Designing a nanobody against a PqqD family protein

The surface this nanobody covers has two parts: an exposed strand with its flanking loops, and a neighboring helical face where nonpolar side chains lie beside acidic ones. The target is a PqqD family protein, or possibly one domain of it, from an unclassified member of Candidatus Omnitrophota.

Target sequence: MVTSGFWNRVYRKNSNFIAREIAGEIIIVPIKREAQELSAIYNLSNEVAVRIWKLINGKRTLSEIKEKILQEFDVKEQQLKKDLREFIADLEKVGAVKKK

Starting nanobody, 125 residues: QVQLVESGGGSVQAGGSLRLSCAASGSISSFYAMGWFRQAPGKEREGVAALTTRFELAYYANSVKGRFTVSLDNAKNTVYLQMNSLKPEDTALYYCAAQERRSSDFLSPESYGYWGQGTQVTVSA

The predicted pose of the binder on its target:
């Protein structure tokens, strides 16, 4: 059965950002200095979101990421689908990830 | 109607710390994001920090990075702003705000529909 186009997408981290894990949180900062990009710093502190971030590798589809999260966490699939759509959109909007 | 009430403001010397709280009368999870904004006399209201409520993706203005931390406590229905290494330029009226419908412009006041009354923070040299 063919999944939706969204769930077949593959995302990779944008090499213009560096991410560091500190005390279980991910801090994401741009590498290149441009005036507009220096006004905001991104941070992930939710454990599911941190795991999703780690699973984004330029090879896994969003469907594969969703399935791994369902296996690792006690979350409802319909809520995860909504949350993952919104999270990926937020990360893409700020440039932290790119669709492959 | 959801009400947002800030507390924890006060006066402190430069280098000090304060923790602001924002209590919501309704469930914080019904909002997509919560934000902290500030307005100094004669200046425009500006975004300080924001947090998505479900995945806790946090955004910070460059002027507060490394010094301020936004967090939430779902059990207490409260959002916090921990402010460390305070500077006189941090002096402002601080507002809590909530965004019901997702907008990825998390540090812009225009993206927020619910506002508290504000709590004053004064940092002396």

All structures and changes in binding here come from computer prediction, not from laboratory measurement. Numbering runs sequentially along each chain, not by an antibody scheme. Every change is to the binder and is made on the running best.

At the start, the binder's Ala58, Tyr60 and Asn62 make backbone hydrogen bonds to the target's Asn43, Ile41 and Ser39, along the strand and its loop. Phe55 and Leu57, in the binder's CDR2 loop, cover nonpolar residues around the target's Phe87. The binder's Tyr32, Arg54 and Arg102 meet the target's helical acids, Asp83, Glu86 and Asp90.

Round 1 tries R102T in CDR3, and owing to it the modelled complex weakens. Arginine lies against the target's Glu86 and forms a salt bridge with Asp90, while threonine makes no lasting contact. It is probably too short to reach these acids, and it has no charge to offer them.

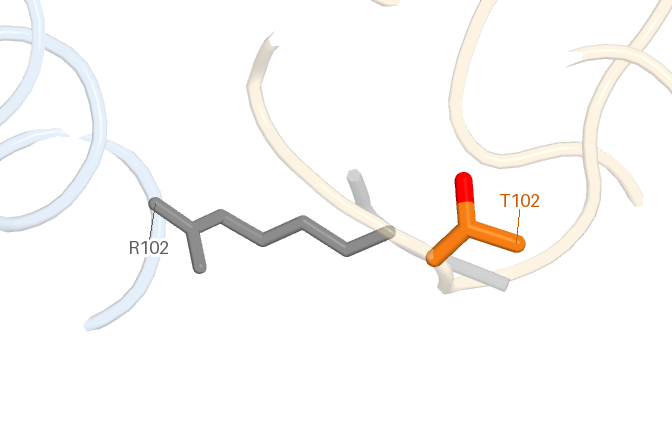
R102T, with the old binder laid onto the new pose and no target residue near enough to draw; in the close-ups, old side chains are gray, new ones orange and target residues blue. Only one of the repeated predictions is pictured each time, with dashes for its possible hydrogen bonds; the text counts only contacts that most of the models share.

Round 2 combines F55Y, Y59R, S104L and L107V, which appear to impair predicted binding. Phe55 covers the target's Val48, Ala49, Ile52, Asp83 and Phe87; tyrosine keeps only Phe87, turning to Glu86 and a hydrogen bond with Asp90. Arginine at 59 retains the target's Tyr42 but loses Val94. Lost nonpolar contact is a plausible cause, though no single change can be blamed.

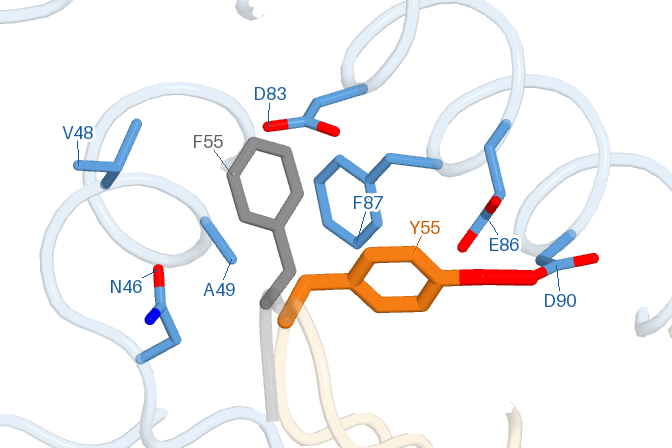
F55Y with the target's Val48, Ala49, Glu86, Phe87 and Asp90.

In round 3, F55D, L57K, R102S and S104N leave the predicted hold far looser than that of the running best. The variant has no reliable placement, so its contacts are unknown. Putting charges where Phe55 and Leu57 cover nonpolar target surface is likely costly, as is removing the Arg102 salt bridge.

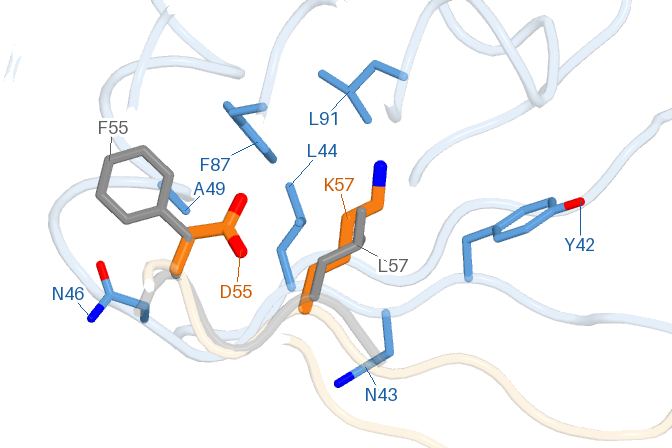
F55D and L57K, laid onto the earlier design's pose, with the target's Leu44, Ala49, Phe87 and Leu91.

Round 4 takes F55Y alone, and the complex is predicted to weaken. Tyrosine touches the target's Ala49 and Phe87 but gives up Val48, Ile52 and Asp83. The only addition is a hydroxyl, which suggests that this largely nonpolar patch accommodates a polar tip poorly.

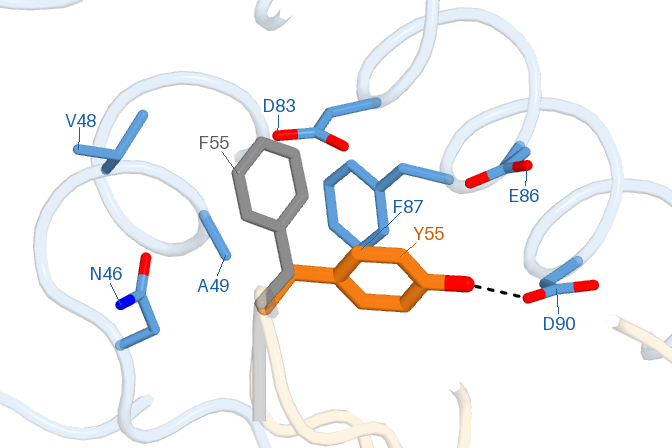
F55Y with the target's Val48, Ala49, Asp83 and Phe87.

Round 5 brings Y32F, A58Y, S104W and F106K, which appear to impair binding severely in the model. No trustworthy pose emerges. Phenylalanine at 32, in CDR1, lacks the hydroxyl that can bond to the target's Asp90, and large rings replace two small interface residues, but these effects cannot be separated.

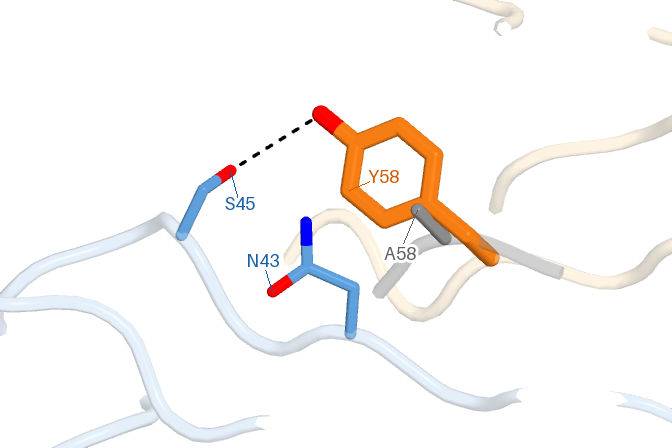
A58Y with the target's Asn43 and Ser45.

In round 6, F55L, L57W, A58Y and R102Q leave the computed hold much looser. Again the binder's position is uncertain. Leu57 ordinarily nestles among the target's Leu44, Phe87 and Leu91, where tryptophan may be too bulky, and glutamine at 102 cannot form a salt bridge.

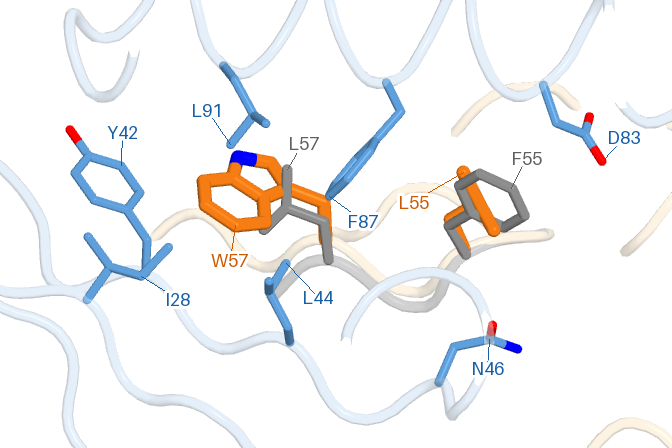
F55L and L57W with the target's Leu44, Asp83, Phe87 and Leu91.

Owing to R54S, F55W, L57V and L107T in round 7, the modelled complex weakens greatly and has no dependable arrangement. Serine removes the charge that pairs Arg54 with the target's Asp83, and both nonpolar CDR2 side chains change size. Any of these could contribute.

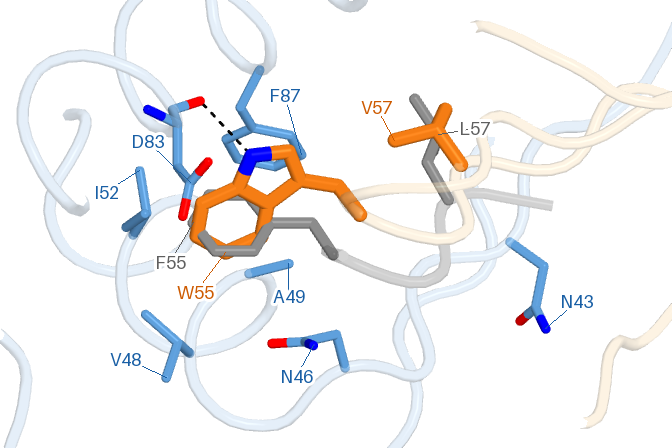
F55W and L57V with the target's Val48, Ala49, Ile52 and Phe87.

Round 8 tries R102K alone, which appears to impair predicted binding greatly. Lysine only grazes the target's Glu86, and the salt bridge to Asp90 is gone. In this setting a positive charge is evidently not enough; arginine's longer reach and broader tip may matter, although the contacts hardly explain so large a drop.

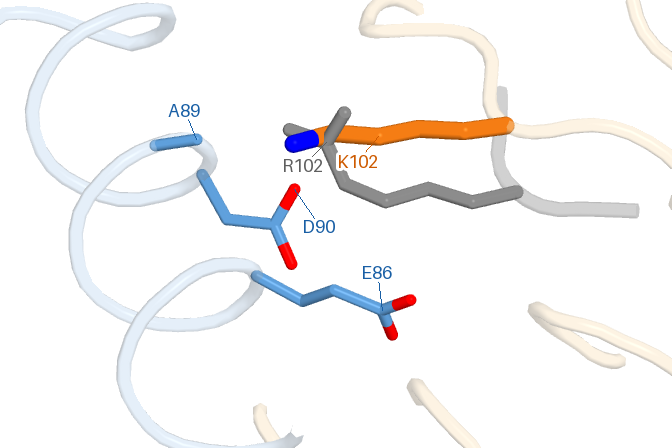
R102K with the target's Glu86, Ala89 and Asp90.

In round 9, F55L, E56S, L57W and F106N leave the predicted hold far looser, with no credible pose. In the running best, Glu56 hydrogen-bonds to the target's Ser45 and Phe106 rests on Asp90. This variant shares F55L and L57W with round 6, but neither round isolates them.

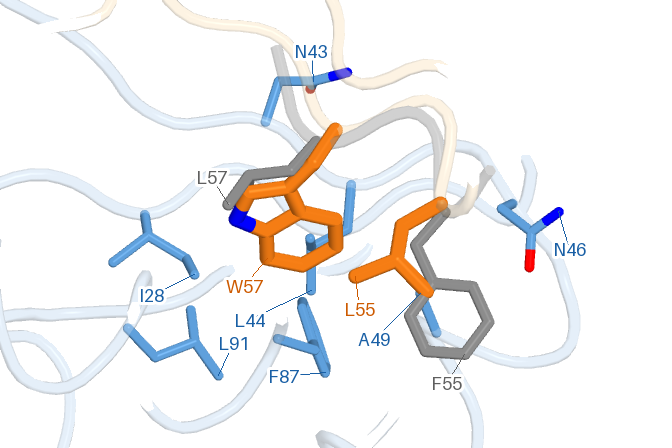
L57W and F55L, laid onto the earlier design's pose, with the target's Leu44, Ala49, Phe87 and Leu91.

Owing to A58Y alone in round 10, the computed complex weakens sharply. Tyrosine keeps alanine's backbone bond to the target's Asn43, packs against that residue and adds a hydrogen bond to Ser45. Elsewhere, however, the binder's Leu57 loses Phe87 and its Ser104 loses Lys93. The ring may unsettle the wider fit, so new local contacts need not mean a better design.

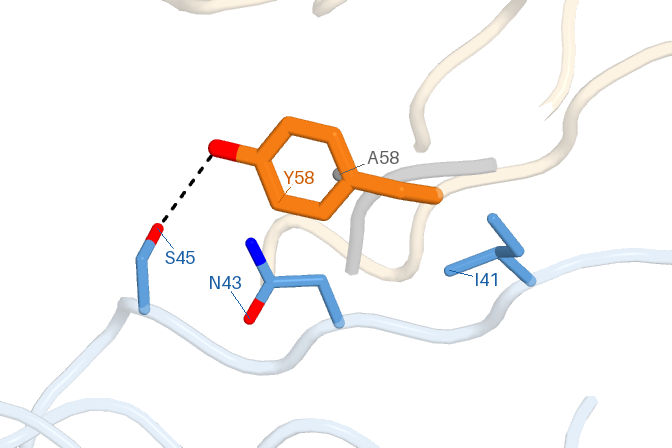
A58Y with the target's Ile41, Asn43 and Ser45.

Round 11 makes T52S in CDR2, which appears to impair modelled binding. Threonine only brushes the target's Asp90, and serine makes no consistent contact. The binder's Tyr32 and Arg102 also lose packing against Asp90 and Glu86, so the missing methyl group may help support its neighbors.

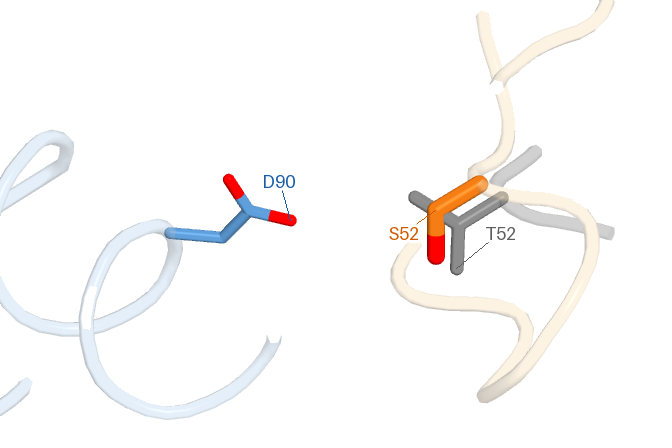
T52S with the target's Asp90.

In round 12, Y32S leaves the predicted hold looser. Tyrosine lies across the target's Glu86 and Asp90 and hydrogen-bonds to the latter, whereas serine keeps none of this. Both carry a hydroxyl, but the ring presumably supplies the necessary reach and packing surface.

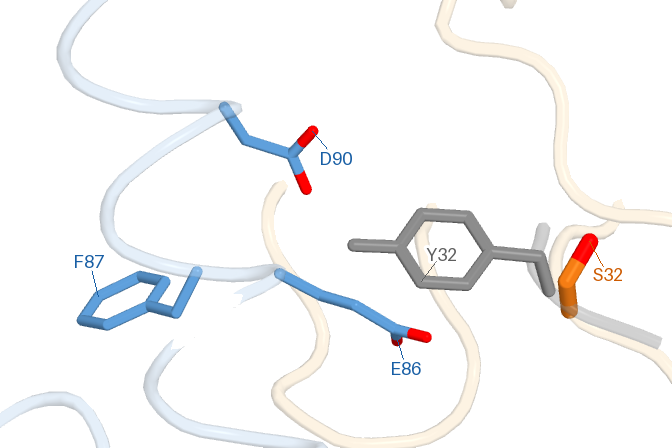
Y32S with the target's Glu86, Phe87 and Asp90.

Owing to Y32K, T52R, R54H and F55V in round 13, the modelled complex weakens greatly. Adding positive residues near an acidic helix might seem attractive, but the set also removes two contacting rings and the arginine paired with the target's Asp83. Without a settled pose, the cause stays open.

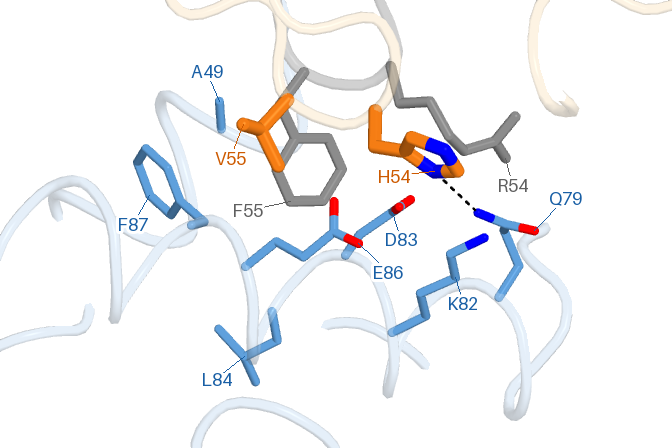
F55V and R54H with the target's Ala49, Gln79, Asp83 and Phe87.

Round 14 tries L107D in CDR3, which appears to improve predicted binding. Leucine scarcely reaches the target's Ala40, and aspartate has no stable target contact. The binder's Leu57 gains Tyr42 and its Tyr59 gains Ala40, while other contacts, including Leu57 with Phe87, fade. The benefit may be indirect, and the contacts do not clearly explain it. This variant becomes the running best.

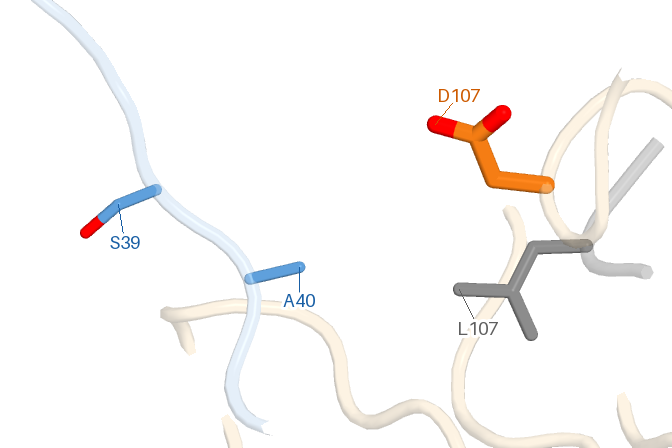
L107D with the target's Ser39 and Ala40.

In round 15, F55L leaves the computed hold tighter than that of the running best. Leucine keeps the target's Val48, Asp83 and Phe87 while releasing Ala49 and Ile52, and the binder's Arg54 gains Gln79. The patch seems to want nonpolar character without needing a ring. F55L is carried forward, a reminder that rounds 6 and 9 could not judge it individually.

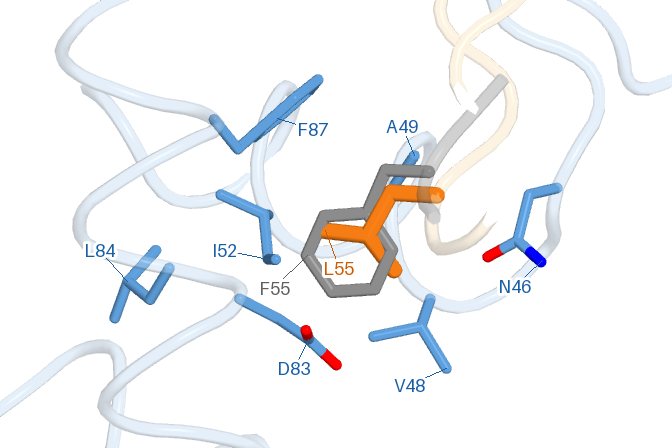
F55L with the target's Val48, Ala49, Ile52, Asp83 and Phe87.

With S103T in round 16, the predicted complex stays about as it was. Neither serine nor threonine at this CDR3 position holds a contact with the target. The binder's Arg102 moves from Glu86 to Ala89 without evident benefit, and the change is not kept.

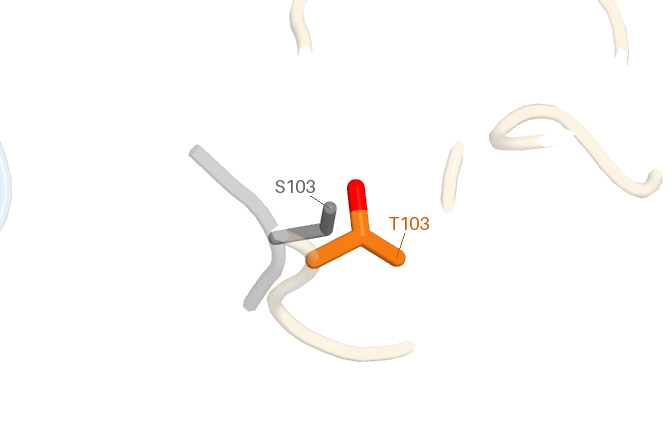
S103T, with no target residue near enough to draw.

Round 17 combines Q99T, R102K, S103T and S104G, which appear to improve modelled binding. Positions 99 and 103 stay out of contact. Lys102 forms a salt bridge with the target's Glu86, replacing arginine's bridge to Asp90. Ser104 by now bonds to Asp90 and touches Lys93; glycine instead makes a backbone hydrogen bond to Lys93, as does Lys102. The binder's Tyr32 also bonds to Lys93, and its Phe106 gains Val94. Glycine's flexibility may let the loop resettle, but no change earns the credit alone. All four join the running best, and the contrast with round 8 suggests that lysine's value depends on its surroundings.

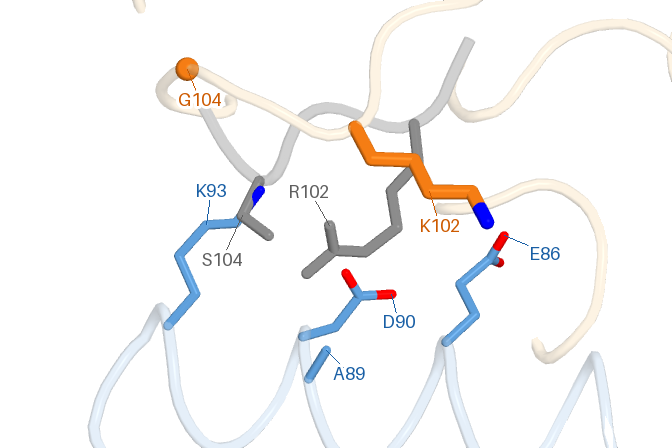
R102K and S104G with the target's Glu86, Asp90 and Lys93.

In round 18, Y32A, L55H, E56L and A58S leave the predicted hold far looser, with no convincing pose. Alanine cannot make Tyr32's bonds to the target's Asp90 and Lys93, and histidine brings polarity to the patch at Val48 and Phe87. Both fit earlier results, though neither is isolated here.

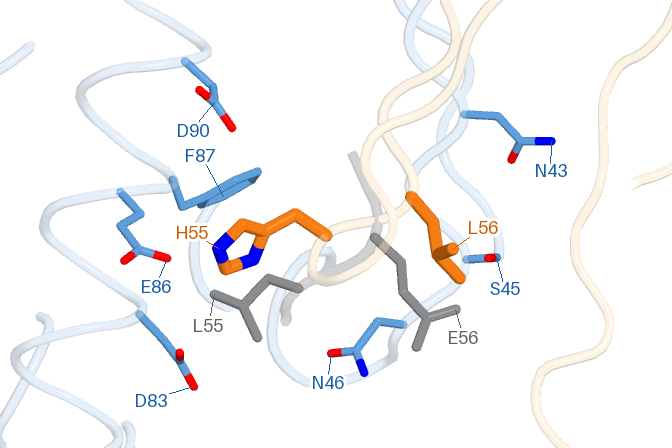
L55H and E56L with the target's Ser45, Asn46, Asp83 and Phe87.

Owing to Y59N in round 19, the computed complex weakens. Tyrosine packs against the target's Ala40 and Tyr42. Asparagine keeps Tyr42 and bonds to the backbone of Ile41, but loses Ala40, and the binder's Tyr32 loses its bond to Lys93. The ring's broad surface seems worth more than the new hydrogen bond.

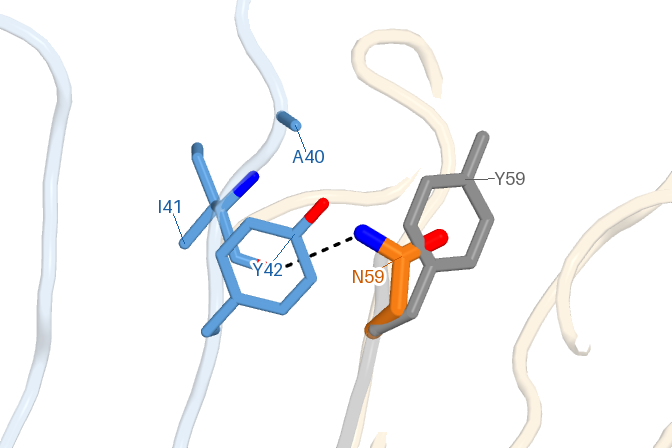
Y59N with the target's Ala40, Ile41 and Tyr42.

The best design overall comes from round 17 and carries F55L, Q99T, R102K, S103T, S104G and L107D. It is predicted to bind far better than the start, and its interface is modelled with confidence.

Final sequence: QVQLVESGGGSVQAGGSLRLSCAASGSISSFYAMGWFRQAPGKEREGVAALTTRLELAYYANSVKGRFTVSLDNAKNTVYLQMNSLKPEDTALYYCAATERKTGDFDSPESYGYWGQGTQVTVSA

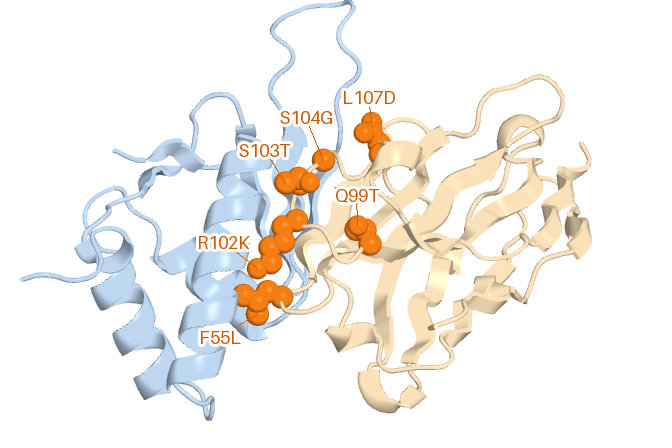
The whole final complex, with the target pale blue, the binder pale orange and side chains that differ from the start as orange spheres.

Along the target's strand, the predictions favor backbone pairing from binder positions 58 and 60 to Asn43 and Ile41, with a small alanine at 58 and a tyrosine at 59 covering Ala40 and Tyr42. They favor nonpolar side chains in the middle: leucine at 55 against the target's Val48 and Phe87, and the original leucine at 57 against Leu44 and Leu91. Around the target's Glu86, Asp90 and Lys93, they favor Tyr32, a supporting Thr52, and a positive residue at 102 placed to form a salt bridge. Lysine serves there in the altered CDR3 that includes Gly104, and aspartate is preferred to leucine at the peripheral position 107. The predictions argue against a polar tip at 55, a bulky ring at 58, small replacements for the tyrosines at 32 and 59, and swapping Arg102 on its own for threonine or lysine.